Design review of a minibinder against ubiquitin-conjugating enzyme E2-18 kDa

The starting design is a 63-residue minibinder modelled against the strands and neighbouring loops of the eukaryotic ubiquitin-conjugating enzyme E2-18 kDa. All structures and binding outcomes here are computational estimates, and none has been measured.

Target sequence: MSKAMALRRLMKEYKELTENGPDGITAGPSNEDDFFTWDCLIQGPDGTPFEGGLYPATLKFPSDYPLGPPTLKFECEFFHPNVYKDGTVCISILHAPGDDPNMYESSSERWSPVQSVEKILLSVMSMLAEPNDESGANIDACKMWREDREEYCRVVRRLARKTLGL

Starting binder sequence: MKKFYLIILRRKEKEEEGYFRVVKVYSKEEAEKYIKKNKHKYKSAFLISPKDSRKIVKHFGLR

A model of the two together, with the target as the first chain:
Amino acid sequence: MSKAMALRRLMKEYKELTENGPDGITAGPSNEDDFFTWDCLIQGPDGTPFEGGLYPATLKFPSDYPLGPPTLKFECEFFHPNVYKDGTVCISILHAPGDDPNMYESSSERWSPVQSVEKILLSVMSMLAEPNDESGANIDACKMWREDREEYCRVVRRLARKTLGL
Amino acid sequence: MKKFYLIILRRKEKEEEGYFRVVKVYSKEEAEKYIKKNKHKYKSAFLISPKDSRKIVKHFGLR
């Protein structure tokens, strides 16, 4: 697998995402000289406490993409059970088989070369609506989501407003 | 209704106004011209589809 082949795949995905991407998601390379780092803007899904927020995030791709998954990191204050305090997203699609020591139920979709940026971002949208309580990256968010859902929603809504300076 | 686009400009540093400056334009050509002229002042710039732009405005009452 070559970096040139990875670049060709990323250019194809960028075109497809730009032309036919999901609502609420805008993503593409940070600049024309580095297709292996993308800026993302994710709108909080309607019907969730993230609604109304605009969340910047960064995708970083390995040089052997799509053999390996990218990493995804929110670049703003963020509070969610499956997002580390540094903003790094922890969901199954971002992990190749064998990188996850917890092989629960075998139902979780993992990274493979048939996955895509679009599928990653759709999985993030699903994660925002339905946290995976078994796979906590932020212990404080997990606890609050489980034990005080109203406070969880208040914190998340406050952070959503802060993304636009409100 | 009249179609519009939002340009979302990510600030290099978080300021009182948050992470973004938001600009409303009424054509794709106007948006491209604005981004070309102004992007150097920002970390990144996003041109938002008219559909997503209406949702953003709805939530924040932007003009």

The binder's strands place I8, F20 and F46 around the target's L41, with I8 and F20 also reaching target L54. Its second helix runs from target D23, which forms a salt bridge with binder K51, past Q43 to G52. Binder R10 and the loop carrying E17 and Y19 meet the region around target E75 and the target's C-terminus. Each step makes one binder mutation in the current lead and is compared with that lead.

Step 1. I48L outperforms the starting design in silico and becomes the current lead. This loop position grazes target T26 and L41 with either side chain, and leucine also brushes Q43. Elsewhere, binder S44 gains a hydrogen bond to target D39, and binder F46 reaches target A27. Moving the side-chain branch away from the backbone may let the neighbouring strand settle more closely.

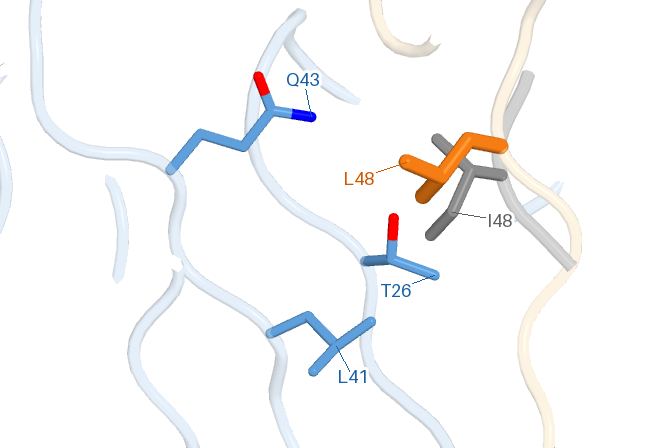
Binder mutation I48L beside target T26, L41 and Q43, with the old side chain in gray, the new one in orange and target residues in blue. Dashes in these pictures mark polar contacts in a single prediction; a bond that most other predictions lack is treated as absent in the text.

Step 2. F46I is predicted to be very harmful and is dropped. From the binder's third strand, phenylalanine spreads across target T26, A27, D39 and L41. With isoleucine, the complex cannot be modelled reliably. A shorter, branched side chain probably cannot cover this stretch of sheet as a flat ring does.

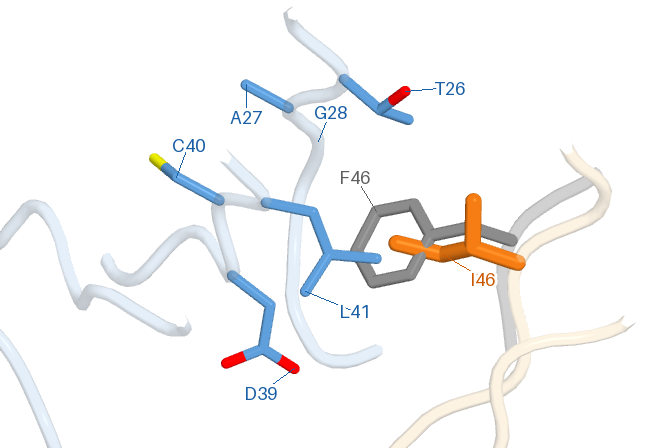
Binder mutation F46I with target T26, A27, D39, C40 and L41.

Step 3. I8K underperforms the current lead by a wide margin in silico, so isoleucine stays. It extends from the binder's first strand onto target L41 and L54, whereas the lysine variant has no dependable placement. The likely cost is putting a charge against two leucines, where it would lose water and find no partner.

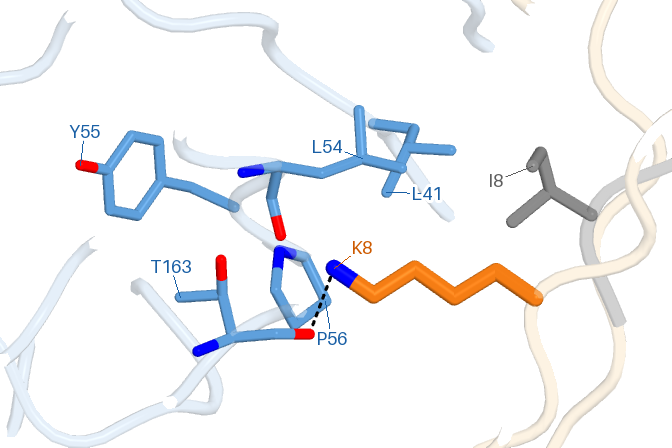
Binder mutation I8K with target L41, L54, Y55, P56 and T163.

Step 4. For I56S, the prediction is harmful, and the mutation is not kept. Isoleucine on the binder's second helix rests against target Q43 and L54. Serine hydrogen-bonds to Q43 but leaves L54, and binder R10 and S44 lose their polar links to target D39. The new bond apparently does not repay the loss of nonpolar surface.

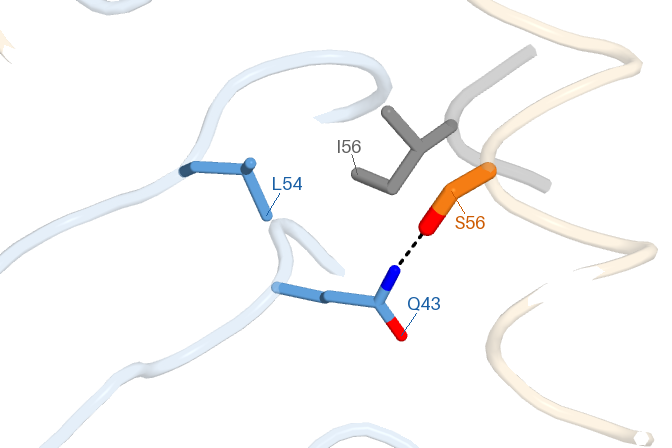
Binder mutation I56S with target Q43 and L54.

Step 5. E17P is predicted to be harmless but no improvement, leaving the current lead unchanged. The loop glutamate only skims target L164 and G165. Proline sits against G165, while binder R10 loses its salt bridge to target D39. Tolerance of such different residues suggests that this position contributes little.

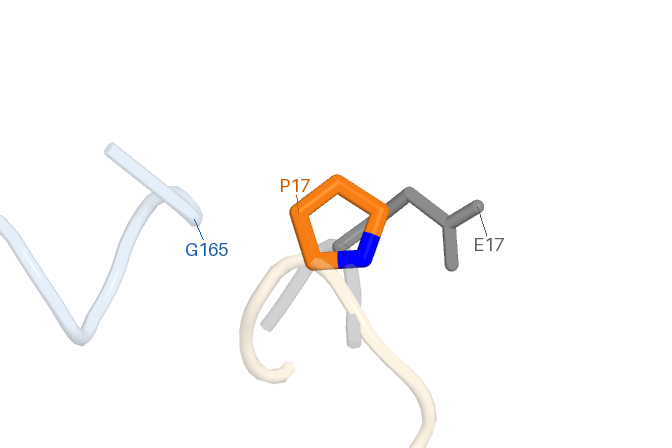
Binder mutation E17P next to target G165.

Step 6. Y19F outperforms the current lead in silico and replaces it. The loop tyrosine touches target P56, C76 and T163 and hydrogen-bonds to the backbones of E77 and T163. Phenylalanine retains only contact with T163, while binder F60 gains target L54 and binder R10 and S44 lose polar links to target D39. The thinner contacts do not explain the gain, though the hydroxyl may have held the loop in a less favorable position.

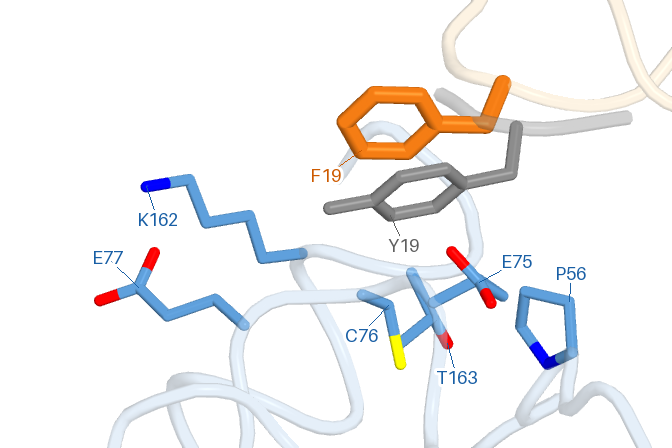
Binder mutation Y19F with target P56, E75, C76, E77 and T163.

Step 7. R10I underperforms in silico and is set aside. Arginine reaches from the binder's first strand across target P56 and E75, hydrogen-bonding to the E75 backbone. Isoleucine only grazes P56, and new target contacts from binder F19 and F20 do not make up the difference. The site seems to suit a long side chain with a hydrogen-bond donor at its tip.

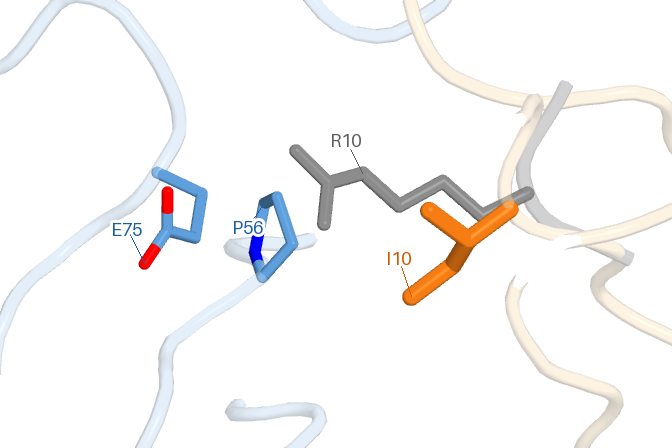
Binder mutation R10I with target P56 and E75.

Step 8. V57A is predicted to be helpful and joins the current lead. Neither residue at this second-helix position makes lasting contact with the target. Binder D52 gains a hydrogen bond to target Q43, while binder R10 rests less on target E75. The benefit is presumably indirect: alanine favors helices more than valine does and may steady this one.

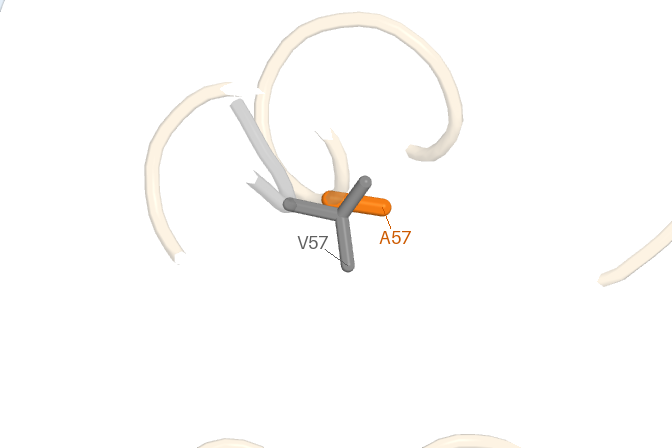
Binder mutation V57A, with no target residue near enough to be drawn.

Step 9. With D52K, the design underperforms severely in silico, and aspartate is retained. Although it lies near the like charge of target D23, aspartate hydrogen-bonds to target Q43 and the G24 backbone. Lysine trades these for a bond to the target's I25 backbone, and binder R10, K39 and S44 lose contacts elsewhere. The short side chain's hydrogen bonds appear to matter more than the nearby repulsion.

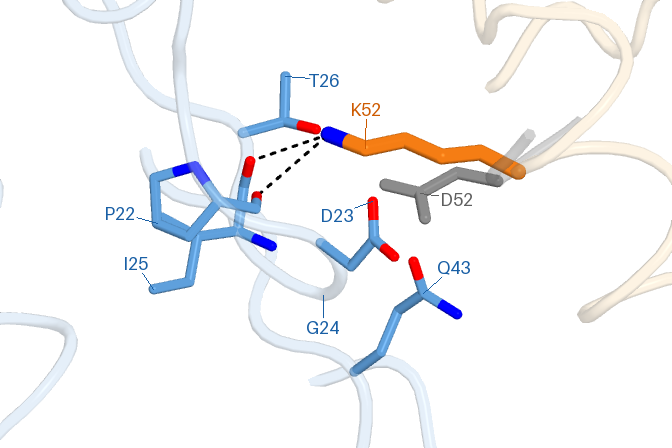
Binder mutation D52K with target D23, G24, I25, T26 and Q43.

Step 10. F20P is predicted to be strongly harmful and goes no further. Phenylalanine on the binder's second strand spans target L41, L54 and L164, and the proline variant yields no trustworthy complex. Proline removes both the ring and a backbone hydrogen-bond donor, so lost hydrophobic contact and a distorted strand are both plausible causes.

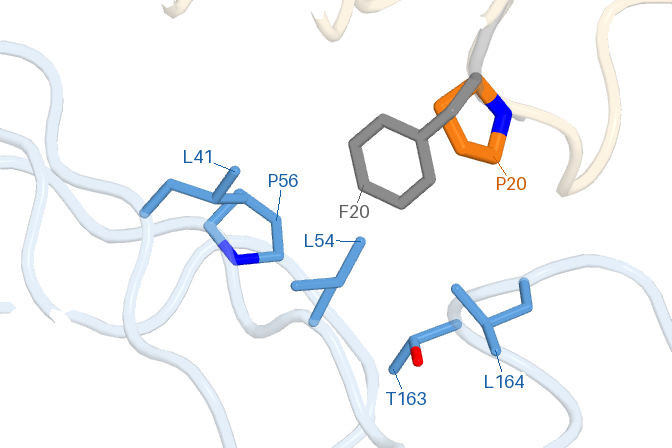
Binder mutation F20P with target L41, L54, P56, T163 and L164.

Step 11. S44F falls far below the current lead in silico and is discarded. The small serine on the binder's third strand lies against target D39. With phenylalanine there, no credible bound arrangement emerges. A bulky ring probably crowds the target's sheet and offers the aspartate no polar partner.

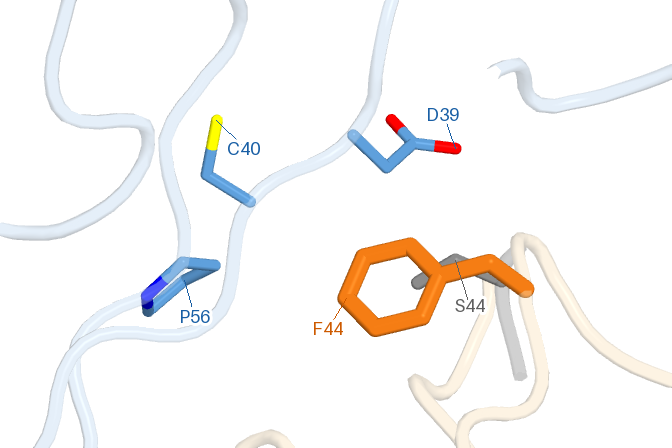
Binder mutation S44F with target D39, C40 and P56.

Step 12. F19G makes essentially no predicted difference, so the current lead keeps phenylalanine. In that lead, F19 touches target G165 and shares a backbone hydrogen bond with L164, whereas glycine only skims T163. The ring therefore looks dispensable, which suggests that step 6 gained from removing the tyrosine hydroxyl more than from any phenylalanine contact.

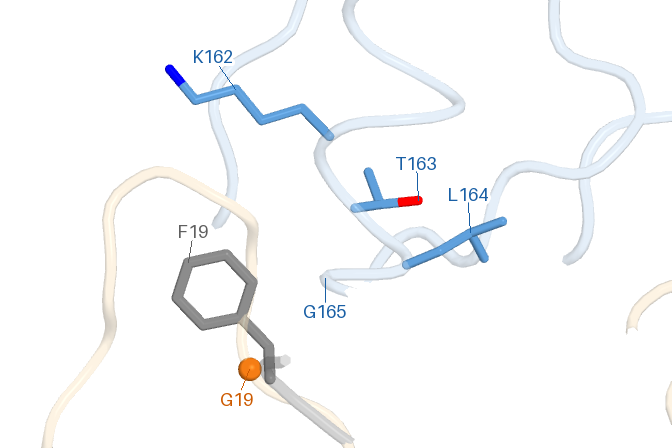
Binder mutation F19G with target K162, T163, L164 and G165.

Step 13. I56V is harmless in silico, but brings no clear gain and is not adopted. Isoleucine in the current lead contacts target Q43, and valine contacts both Q43 and L54. Alongside the serine result, this suggests that the position needs a nonpolar side chain but can spare one carbon.

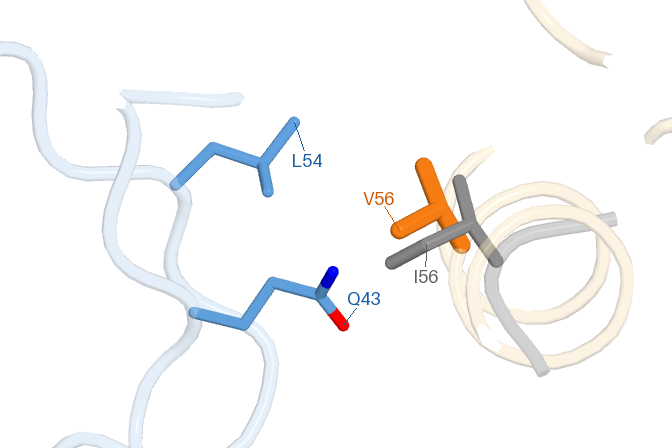
Binder mutation I56V with target Q43 and L54.

Step 14. K51F underperforms the current lead in silico and is left out. Lysine on the binder's second helix lies along target D23 and forms a salt bridge with it. Phenylalanine keeps the contact but cannot pair with the charge, which is the likely reason for the decline.

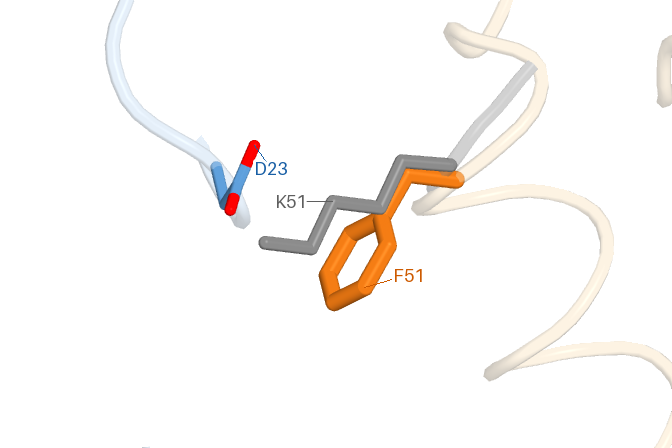
Binder mutation K51F beside target D23.

Step 15. K14L is predicted to be highly harmful, and lysine remains. This loop residue touches target G165, while leucine makes no persistent target contact. So modest a contact hardly explains the size of the loss. Lysine might support the loop's shape or be attracted to the nearby C-terminus of the target, but neither is established.

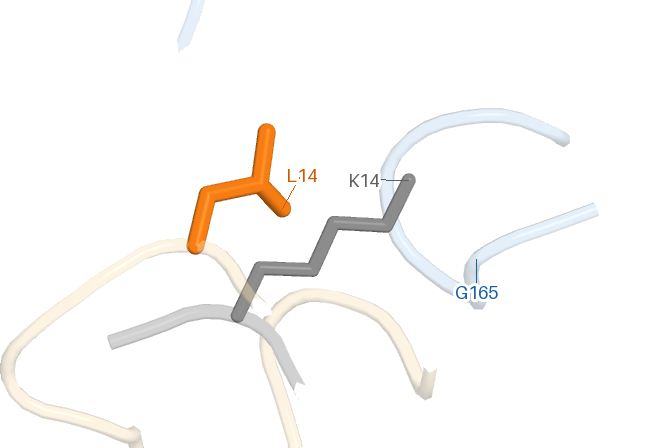
Binder mutation K14L near target G165.

Step 16. F46L underperforms drastically in silico and is rejected. The ring covers target T26, D39, C40 and L41, and leucine, like isoleucine earlier, leaves the binder without a reliable placement. With both aliphatic replacements faring so poorly, the size and flat shape of phenylalanine appear to matter beyond its hydrophobicity.

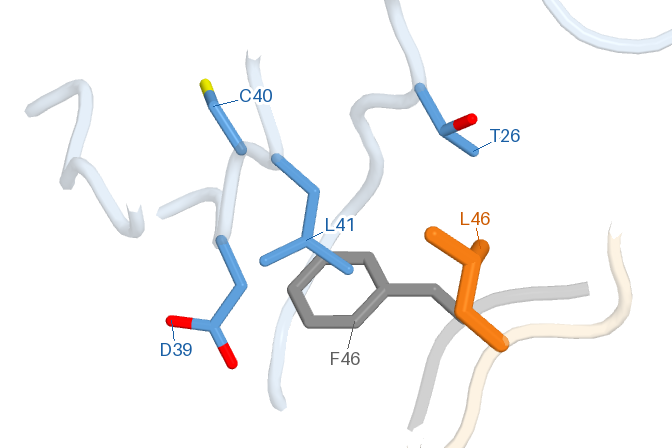
Binder mutation F46L with target T26, D39, C40 and L41.

Step 17. H59Q is predicted to be helpful and becomes the current lead. Histidine near the end of the binder's second helix only brushes target G52, whereas glutamine hydrogen-bonds to that residue's backbone. Its flexible amide probably reaches the loop at an angle that the rigid ring cannot.

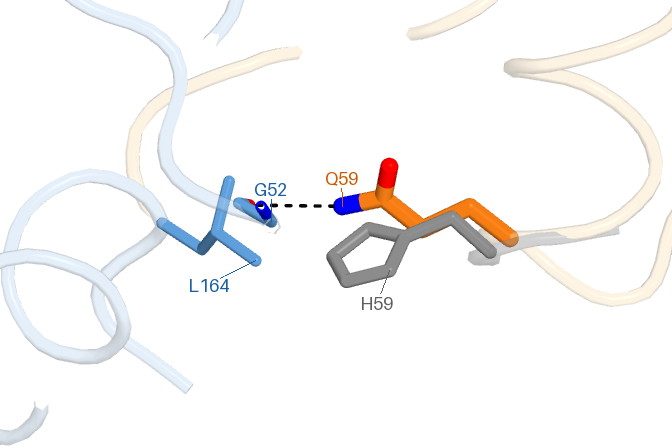
Binder mutation H59Q with target G52 and L164.

The best design overall carries I48L + Y19F + V57A + H59Q. It far outperforms the starting design in silico, and its interface is predicted with confidence.

Final binder sequence: MKKFYLIILRRKEKEEEGFFRVVKVYSKEEAEKYIKKNKHKYKSAFLLSPKDSRKIAKQFGLR

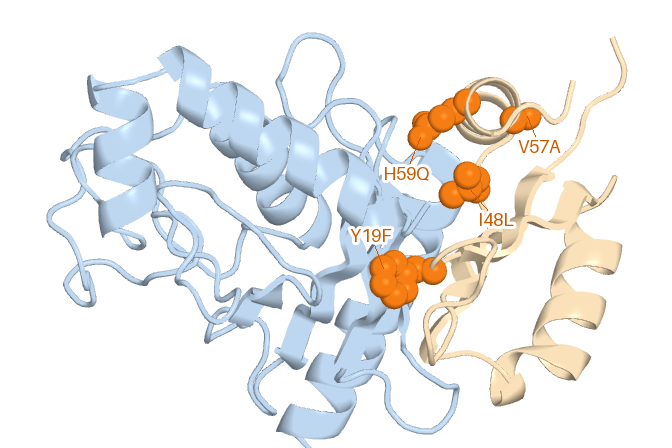
The final complex, with the target in pale blue, the binder in pale orange and side chains that differ from the start as orange spheres.

For this target, the predictions favor a hydrophobic center built around its L41 and L54. On the binder, that means a broad aromatic ring at position 46, a nonpolar residue such as isoleucine at 8, phenylalanine at 20, and isoleucine or valine at 56. Position 44 fares much better with a small polar serine facing target D39 than with a ring.

Around that center, the predictions favor specific polar partners: binder R10 for the backbone of target E75, binder K51 for target D23, binder D52 for target G24 and Q43, and binder Q59 for the backbone of target G52. Binder K14 is also worth keeping, although its role is unclear. Leucine at binder position 48 and alanine at 57 seem to help largely indirectly, while 17 tolerates proline and 19 does about as well with glycine as with phenylalanine.

The binder changes predicted to be costly are a charge at 8, an aliphatic residue at 46, proline at 20, bulk at 44, serine at 56, charge reversal at 52, and hydrophobic replacements for the basic residues at 10, 14 and 51.